Reading a nanobody interface with a PqqD family protein

The starting design is a nanobody with this sequence: QVQLVESGGGSVQAGGSLRLSCAASGYTSSRDPYAWFRQAPGKGDERVAVILSTFGLTNYADSVKGRFTISQDNAKNTVYLQMNSLKPEDTALYYCASRTYYYGGGAEANWGQGTQVTVSS

Its target is a PqqD family protein from an Oscillospiraceae bacterium: MPPWWPFRECKRRIDMIRSDEFIKRKIGTQFVIVAVGTASKKFSGMISVNSTGSFIWDQLEKNITMDELVAALTDYYDIDAETARRDAEGFVDTLKGVGAIAE

Predicted complex (target, then binder):
């Protein structure tokens, strides 16, 4: 059976926050997000992102709803809300897949 | 609604290189996340590499870091896995996967049939 993309069950929580067991470091013009502490035992890979990914990562520092995240993206990138929502959902799901979003 | 078709697998000696291709068709977007997975004999499935090009996002399993590179050609709706310095333990069935996000909400996981990679010592 082919594996499916890691996916956490949708919870009733209406906000999102990044795990504080991941840190971001700037390397040249790129950014790297790495697990530290206990999370590094479960996930030791690096997540490379550009400045756009770094922006979203910073928005996730405190509890934020998907609607608020979408609004931040539309303000920052001057893109329509539907594109911003698809982008934000994909980014957050990818972070959940590596354990970078707190429960 | 989404079809992912892998190609480029085959047999190679250790130290060799292969490039896998994942051609996407149907209701797809270059803005959706894509990944390569592999299923090796005697091991569970492993996520090898992830790309979300809108954010410059890449991530690699430790077992392949520095040897494999994921990339995406939006004009061809194709995602690649460049595999260098291949080892016998890279022998596996390699799958391409994506998630489609719909306007109005909802998401769907998609995956291909896989392409076999065999690395002999």
């Amino acid at each position: 059976m082919p594996p499916w993309w890691p996916f956490r069950e949708c919870k009733r929580r209406i906000d999102m926050i990044r795990s504080d067991e991941f840190i971001k470091r700037k390397i040249g013009t790129q950014f790297v997000i790495v697990a530290v502490g206990t999370a590094s035992k479960k996930f030791s890979g690096m997540i490379s992102v550009n400045s756009t990914g770094s922006f979203i990562w910073d928005q996730l520092e405190k509890n934020i709803t998907m609607d608020e995240l979408v609004a931040a993206l539309t303000d920052y990138y001057d893109i329509d809300a539907e594109t911003a929502r698809r982008d934000a959902e994909g980014f957050v799901d990818t972070l959940k897949g590596v354990g970078a979003i707190a429960e | 609604q989404v079809q992912l078709v892998e190609s480029g697998g085959g047999s190679v000696q250790a130290g060799g290189s292969l490039r896998l291709s994942c051609a996407a068709s149907g209701y797809t977007s270059s803005r959706d996340p894509y990944a390569w997975f592999r299923q090796a004999p005697g091991k569970g499935d492993e996520r090898v590499a992830v790309i979300l090009s809108t954010f410059g996002l890449t991530n690699y399993a430790d077992s392949v870091k520095g040897r494999f590179t994921i990339s995406q050609d939006n004009a061809k709706n194709t995602v690649y896995l460049q595999m260098n310095s291949l080892k016998p333990e890279d022998t596996a069935l390699y799958y391409c996967a994506s998630r489609t996000y719909y306007y109005g909400g909802g998401a769907e996981a998609n995956w291909g049939q896989g392409t076999q990679v065999t690395v002999s010592s």

Residues are numbered sequentially along each chain, not by an antibody scheme. Every structure and every effect on binding described here comes from computation, not experiment.

The binder's CDR2 loop runs along a target strand, making backbone hydrogen bonds to target Ser48 and Asn50, and reaches the helices carrying target Ile56 and Phe91. CDR1 and CDR3 meet charged residues on the second of those helices, while the target's N-terminal segment lies against the nanobody's flank. Each mutant changes only the binder and is compared with the reference, the best design so far.

What happens if we change Thr58 to Pro, where the threonine's backbone hydrogen-bonds to that of target Ser48?

Result: The mutant scores far below the reference, with no reliable placement on the target. Proline lacks an amide hydrogen and restricts the backbone, which probably spoils the strand pairing.

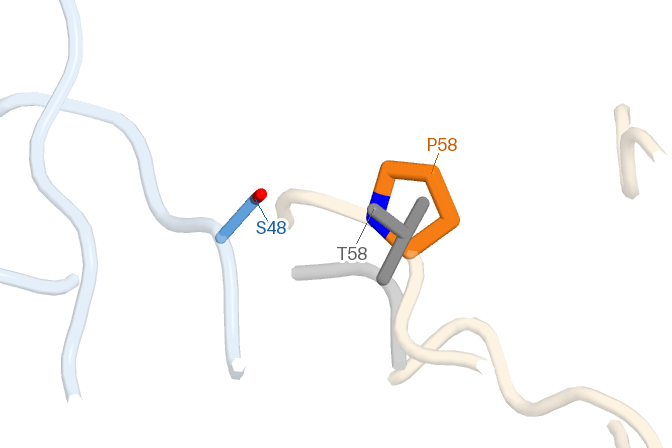
Thr58 to Pro is overlaid on the reference pose beside target Ser48, with the old side chain gray, the new one orange and the target blue. Here and below, any dashes link polar atoms that lie close in one sampled model; a bond that most other predictions lack is treated as absent in the text.

Binder Phe55 rests against target Thr52, Gly53, Ile56, Asp87 and Phe91, and its backbone pairs with target Asn50. What does Phe55 to Ser do?

Result: It is predicted to be very harmful, and the pose becomes uncertain. A small polar serine would leave this largely nonpolar pocket unfilled.

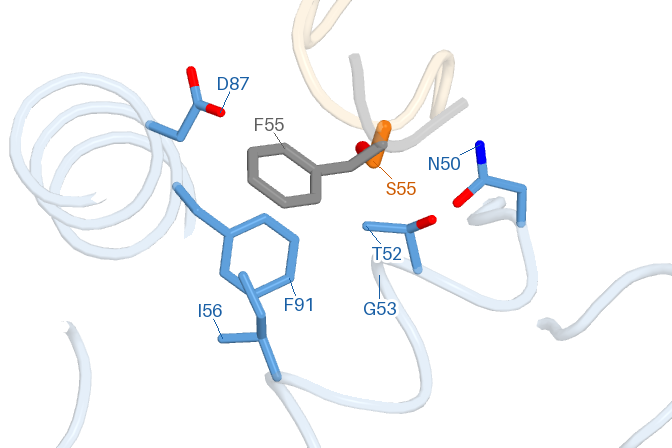
Phe55 to Ser is overlaid on the reference pose among target Ile56, Asp87 and Phe91.

Binder Arg31 lies against target Thr83 and forms a salt bridge with target Asp87. How does Arg31 to Leu fare?

Result: The modelled interface deteriorates sharply, leaving no dependable pose. Leucine cannot pair with a carboxylate, so the missing salt bridge is the likely cause.

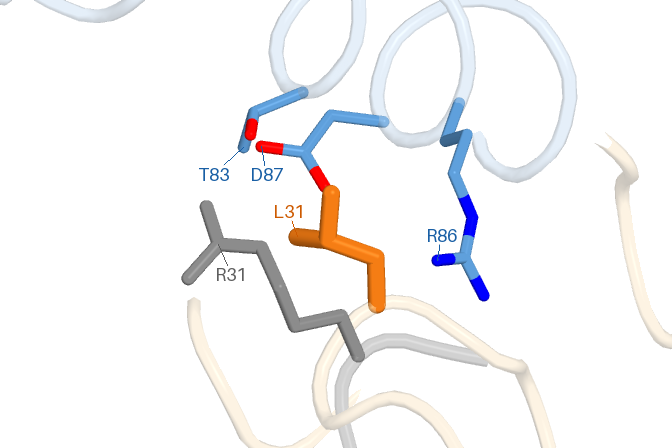
Arg31 to Leu is overlaid on the reference pose near target Thr83, Arg86 and Asp87.

What about Phe55 to Tyr, adding a hydroxyl to the ring that sits against target Ile56 and Phe91?

Result: This is predicted to destabilize the complex greatly, and no clear binding mode emerges. The pocket may have little room for a hydroxyl, which is also costly to remove from water.

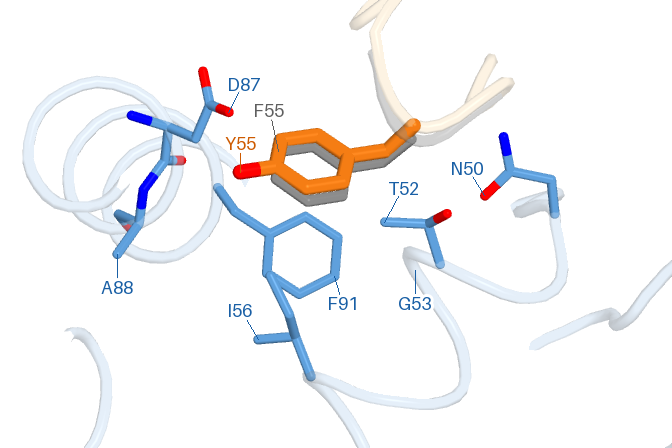
Phe55 to Tyr is overlaid on the reference pose among target Ile56, Asp87, Ala88 and Phe91.

Arg31 to Lys puts a different positive side chain beside target Thr83 and Asp87. What follows?

Result: The mutant scores far below the reference and cannot be placed with confidence. Charge alone seems insufficient; arginine's longer reach and forked hydrogen-bonding tip may matter.

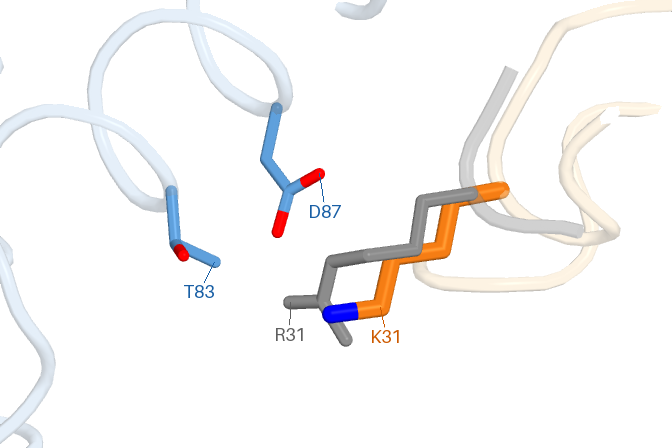
Arg31 to Lys is shown with target Thr83 and Asp87.

Now combine Arg31 to His, Arg99 to Ser, Tyr101 to Trp and Tyr103 to Trp. The arginines form salt bridges with target Asp87 and Asp93 respectively, Tyr101 lies along the target helix from Arg86 to Asp93, and Tyr103 touches target Glu82. What should we expect?

Result: The set is predicted to be very harmful, with no trustworthy pose. Losing the salt bridges is a plausible reason, but no single substitution can be blamed.

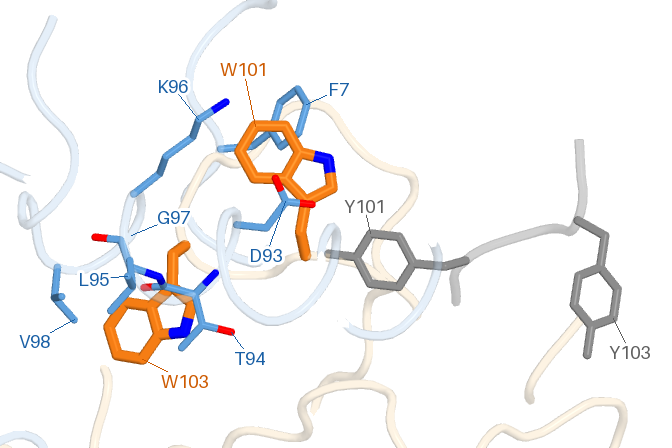
Tyr101 to Trp and Tyr103 to Trp are overlaid on the reference pose with target Phe7, Asp93 and Thr94.

How does Phe55 to His play out, with a different aromatic ring facing target Ile56 and Phe91?

Result: The modelled interface deteriorates severely, and the binder's position is unresolved. Histidine is smaller and more polar, suggesting that this pocket needs a nonpolar ring.

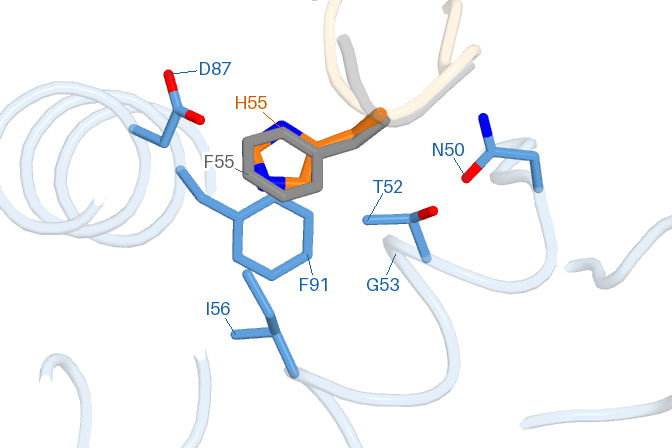
Phe55 to His is overlaid on the reference pose among target Gly53, Ile56 and Phe91.

Binder Ser53 only grazes target Asn50. What comes of Ser53 to Thr?

Result: It scores far below the reference, without a reliable pose. The contacts do not explain this, though the extra methyl might disturb the shape of CDR2.

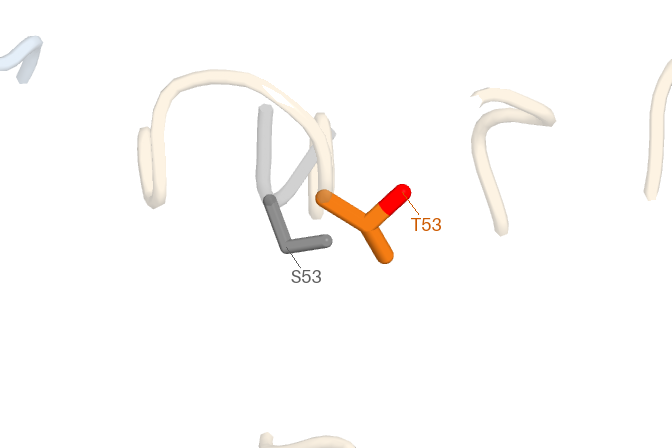
Ser53 to Thr is overlaid on the reference pose, with no target residue close enough to draw.

Binder Ala35 touches target Trp5. What does the much larger side chain of Ala35 to Phe do?

Result: It is predicted to be helpful, and this mutant becomes the reference. Phe35 meets target Trp4 instead, and binder Arg47 and Asn59 reach target Val98, while binder Arg31 and Arg99 lose their respective packing with target Thr83 and Trp5. Aromatic packing may account for the gain.

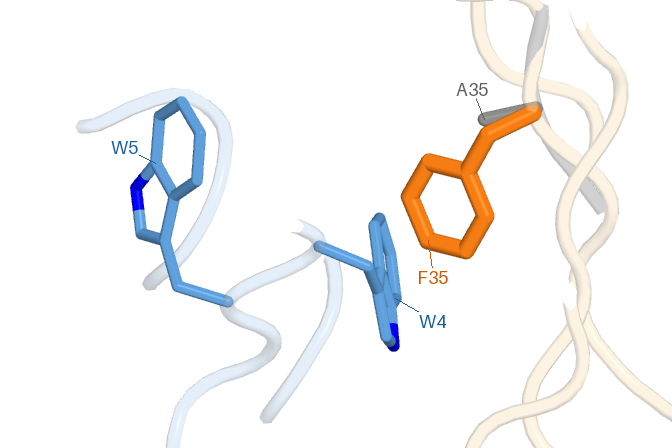
Ala35 to Phe is shown with target Trp4 and Trp5.

Consider Thr54 to Val, Gly56 to Leu, Tyr103 to Ser and Ala107 to Ser. Thr54's backbone hydrogen-bonds to target Asn50, Gly56 just brushes that region, Tyr103 lies against target Glu82 and Arg86, and Ala107 has no lasting contact. Which way does this go?

Result: The modelled interface improves, and all four substitutions enter the reference. Leu56 settles against target Asn50, Val54 keeps the backbone bond, Ser103 still touches target Glu82, and Ser107 stays free. Binder Arg31, Asn59 and Asp62 gain contacts with target Thr83, Ile47 and Gly45 respectively. CDR2 may sit more snugly, but the credit belongs to the group.

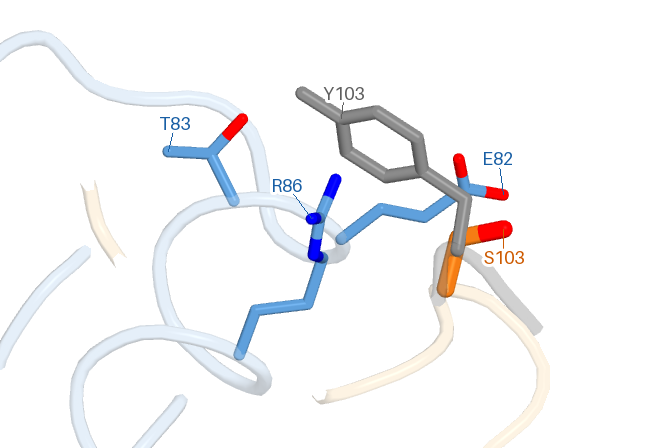
Tyr103 to Ser is shown with target Glu82, Thr83 and Arg86.

What of Thr58 to Ile, at the backbone pairing with target Ser48?

Result: The mutant scores below the reference. The pairing survives and binder Trp111 gains target Pro3, but binder Arg31 slips off target Thr83. The local contacts offer no clear explanation.

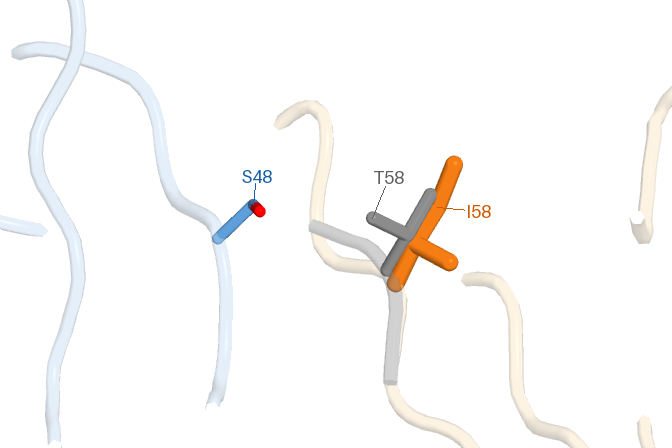
Thr58 to Ile is shown beside target Ser48.

Take Leu52 to Asn, Phe55 to Tyr, Leu56 to Gly and Ser103 to Tyr. Leu52 and Phe55 both touch target Phe91, Leu56 touches target Asn50, and Ser103 touches target Glu82. What is their joint effect?

Result: They are predicted to destabilize the complex greatly. Asn52 loses steady contact, although Tyr55 stays in the pocket and hydrogen-bonds to the backbone of target Asp87, Gly56 bonds to target Gln30, and Tyr103 keeps target Glu82. The new polar bonds apparently do not repay the lost nonpolar packing.

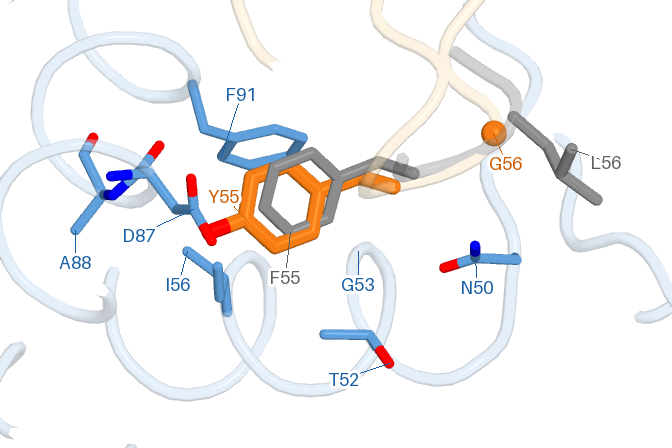
Phe55 to Tyr and Leu56 to Gly are shown with target Asn50, Asp87 and Phe91.

Binder Leu56 leans on target Asn50. How does Leu56 to Val compare?

Result: It is predicted to be harmful. Val56 still touches target Asn50, and binder Ala97 gains target Trp4, so the contacts give no obvious cause. Branching next to the backbone may suit this loop less well.

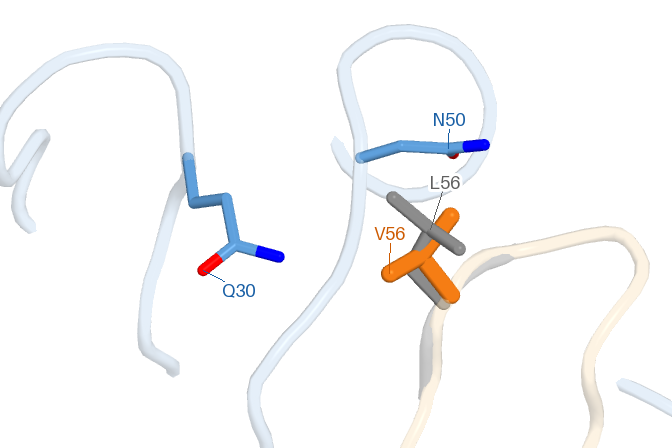
Leu56 to Val is shown with target Gln30 and Asn50.

Suppose we make Val54 to Thr, Phe55 to Tyr, Thr58 to Ser and Ser103 to His. Val54 and the pocket-filling Phe55 bond through their backbones to target Asn50, as Thr58 does to target Ser48, while Ser103 touches target Glu82. Where does this mutant land?

Result: It scores far below the reference. The backbone bonds persist, and Tyr55 and His103 add hydrogen bonds to target Asp87 and Arg86 respectively. Tyr55 is the leading suspect, given its earlier effect alone, though the others may contribute.

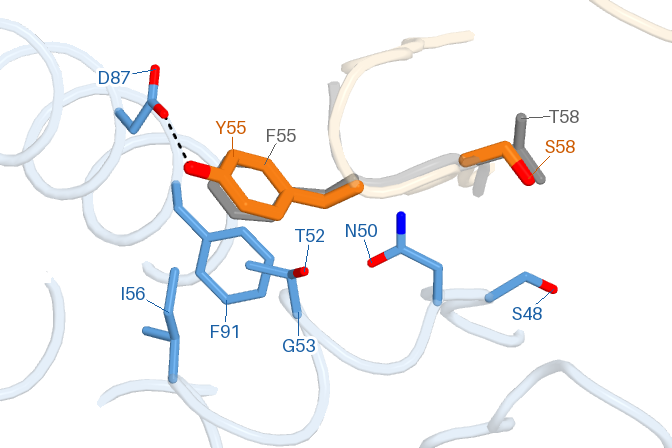
Phe55 to Tyr and Thr58 to Ser are shown with target Ser48, Asn50, Asp87 and Phe91.

Binder Asn59 hydrogen-bonds to the backbone of target Met46 and touches target Ile47 and Val98. What happens with Asn59 to Val?

Result: It is predicted to stabilize the complex and is carried into the reference. Val59 nestles against target Phe43 and Ile47, binder Tyr60 pairs with the backbone of target Met46, and binder Lys65 bonds to that of target Ser44. Binder Val54 and Leu57 give up some contacts. A nonpolar, strand-favoring side chain probably suits this hydrophobic patch.

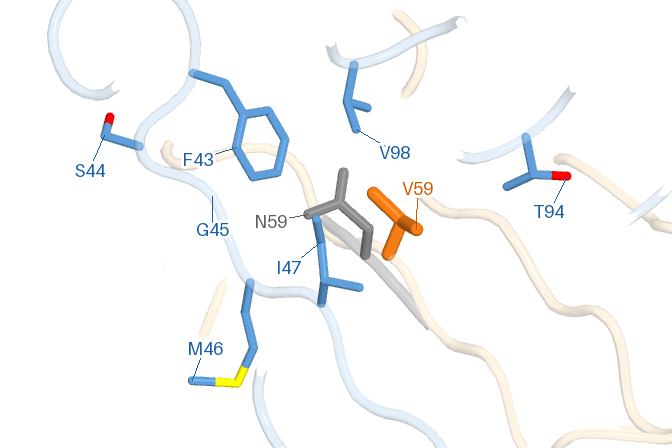
Asn59 to Val is shown with target Phe43, Met46, Ile47 and Val98.

Binder Leu57 now rests on target Val49 and Thr94. What does Leu57 to Lys bring?

Result: The modelled interface deteriorates sharply, and no convincing pose remains. Lysine would probably bury a charge in mostly nonpolar surroundings.

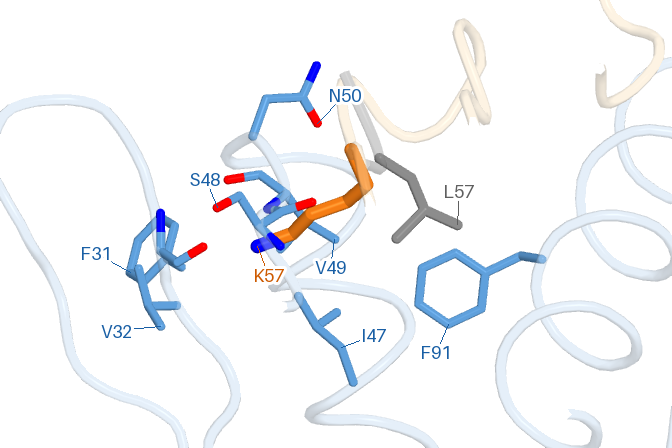
Leu57 to Lys is overlaid on the reference pose near target Ile47, Val49 and Phe91.

Binder Ser103 now both touches and hydrogen-bonds to target Glu82. What is the effect of Ser103 to Ile?

Result: It is predicted to be harmless, scoring about level, and the reference keeps serine. Ile103 lies against target Glu82 and Arg86, so added packing may offset the lost hydrogen bond.

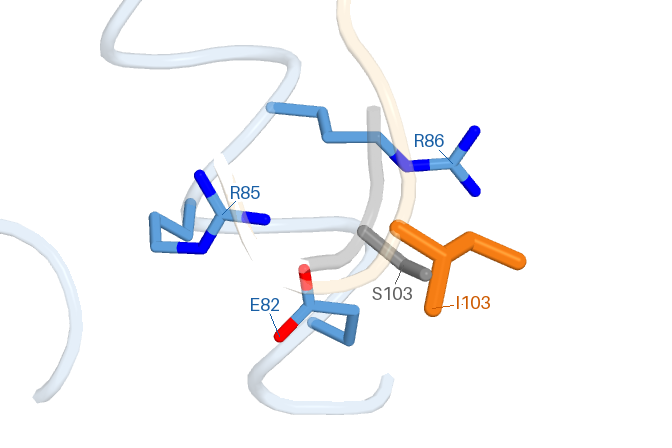
Ser103 to Ile is shown with target Glu82, Arg85 and Arg86.

How do Arg31 to His, Thr58 to Ile, Val59 to Asn and Ser103 to Tyr fare together? In that order, the old residues supply the salt bridge to target Asp87, the pairing with target Ser48, the packing against target Phe43 and Ile47, and the bond to target Glu82.

Result: The combination is predicted to be very harmful. His31 hydrogen-bonds to target Arg86 and Asp87 without a salt bridge, Ile58 keeps its pairing, Asn59 exchanges target Phe43 for Met46 and Val98, and Tyr103 bonds to target Arg86. Binder Leu52 also leaves target Gly90 and Phe91. Several losses probably add up.

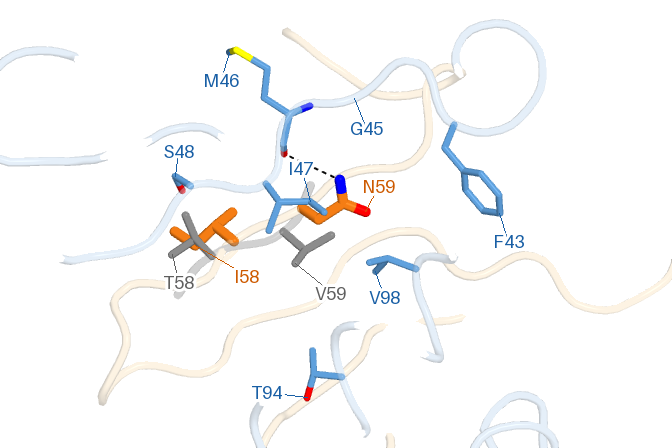
Val59 to Asn and Thr58 to Ile are shown with target Phe43, Met46, Ile47 and Ser48.

What about Arg31 to Gln, putting a neutral amide where arginine meets target Thr83 and Asp87?

Result: The mutant scores below the reference. Gln31 hydrogen-bonds to target Asp87 but no longer touches target Thr83. Despite some new packing elsewhere, a neutral bond seems only a partial replacement for the salt bridge.

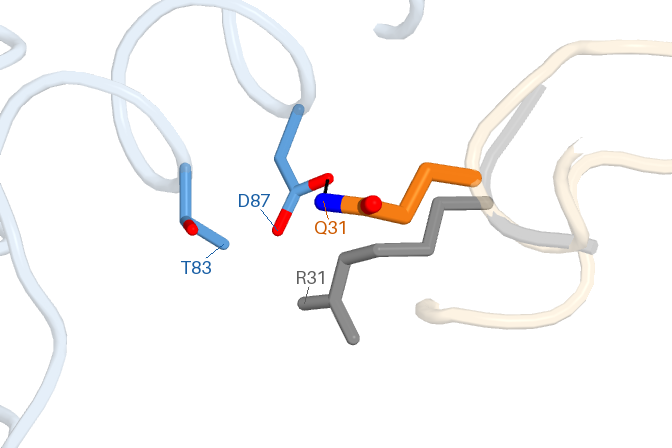
Arg31 to Gln is shown with target Thr83 and Asp87.

The best design overall carries Ala35 to Phe, Thr54 to Val, Gly56 to Leu, Asn59 to Val, Tyr103 to Ser and Ala107 to Ser. It scores far above the start, and its interface is predicted with confidence.

Its sequence is: QVQLVESGGGSVQAGGSLRLSCAASGYTSSRDPYFWFRQAPGKGDERVAVILSVFLLTVYADSVKGRFTISQDNAKNTVYLQMNSLKPEDTALYYCASRTYYSGGGSEANWGQGTQVTVSS

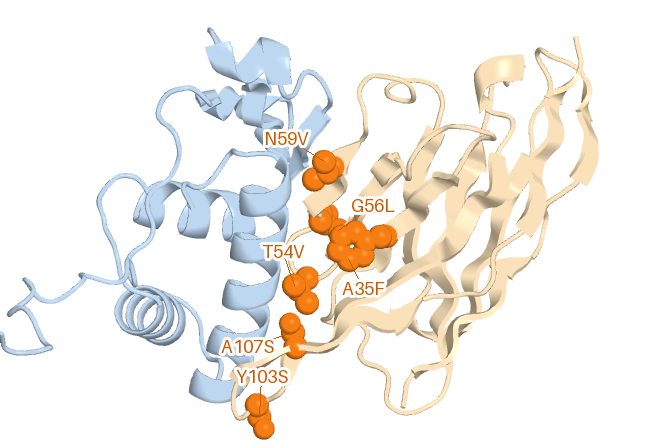
The whole final complex is shown with the target pale blue, the binder pale orange and the side chains that differ from the start as orange spheres.

What, then, does this target want? The predictions favor a binder whose backbone pairs with target Asn50, Ser48 and Met46, through binder positions 55, 58 and 60, with nonpolar side chains alongside. On the binder, that means phenylalanine at 55 for the pocket by target Ile56 and Phe91, leucine at 57 against target Val49 and Thr94, and valine at 59 against target Phe43 and Ile47. Leucine is preferred to valine at 56, and threonine to isoleucine at 58.

Along the charged helix, the predictions favor binder Arg31 opposite target Asp87. Binder Tyr101 and Leu52 also lie on this helix, though neither is changed alone, and binder position 103 accepts serine or isoleucine. Phenylalanine is favored over alanine at binder position 35, although it has no steady target contact in the final model.

The predictions argue against a small or polar side chain at binder position 55, even tyrosine, and against lysine at 57, proline at 58, threonine at 53 and every replacement tried for Arg31. At this site, extra hydrogen bonds are not expected to make up for disturbing the nonpolar packing or that salt bridge.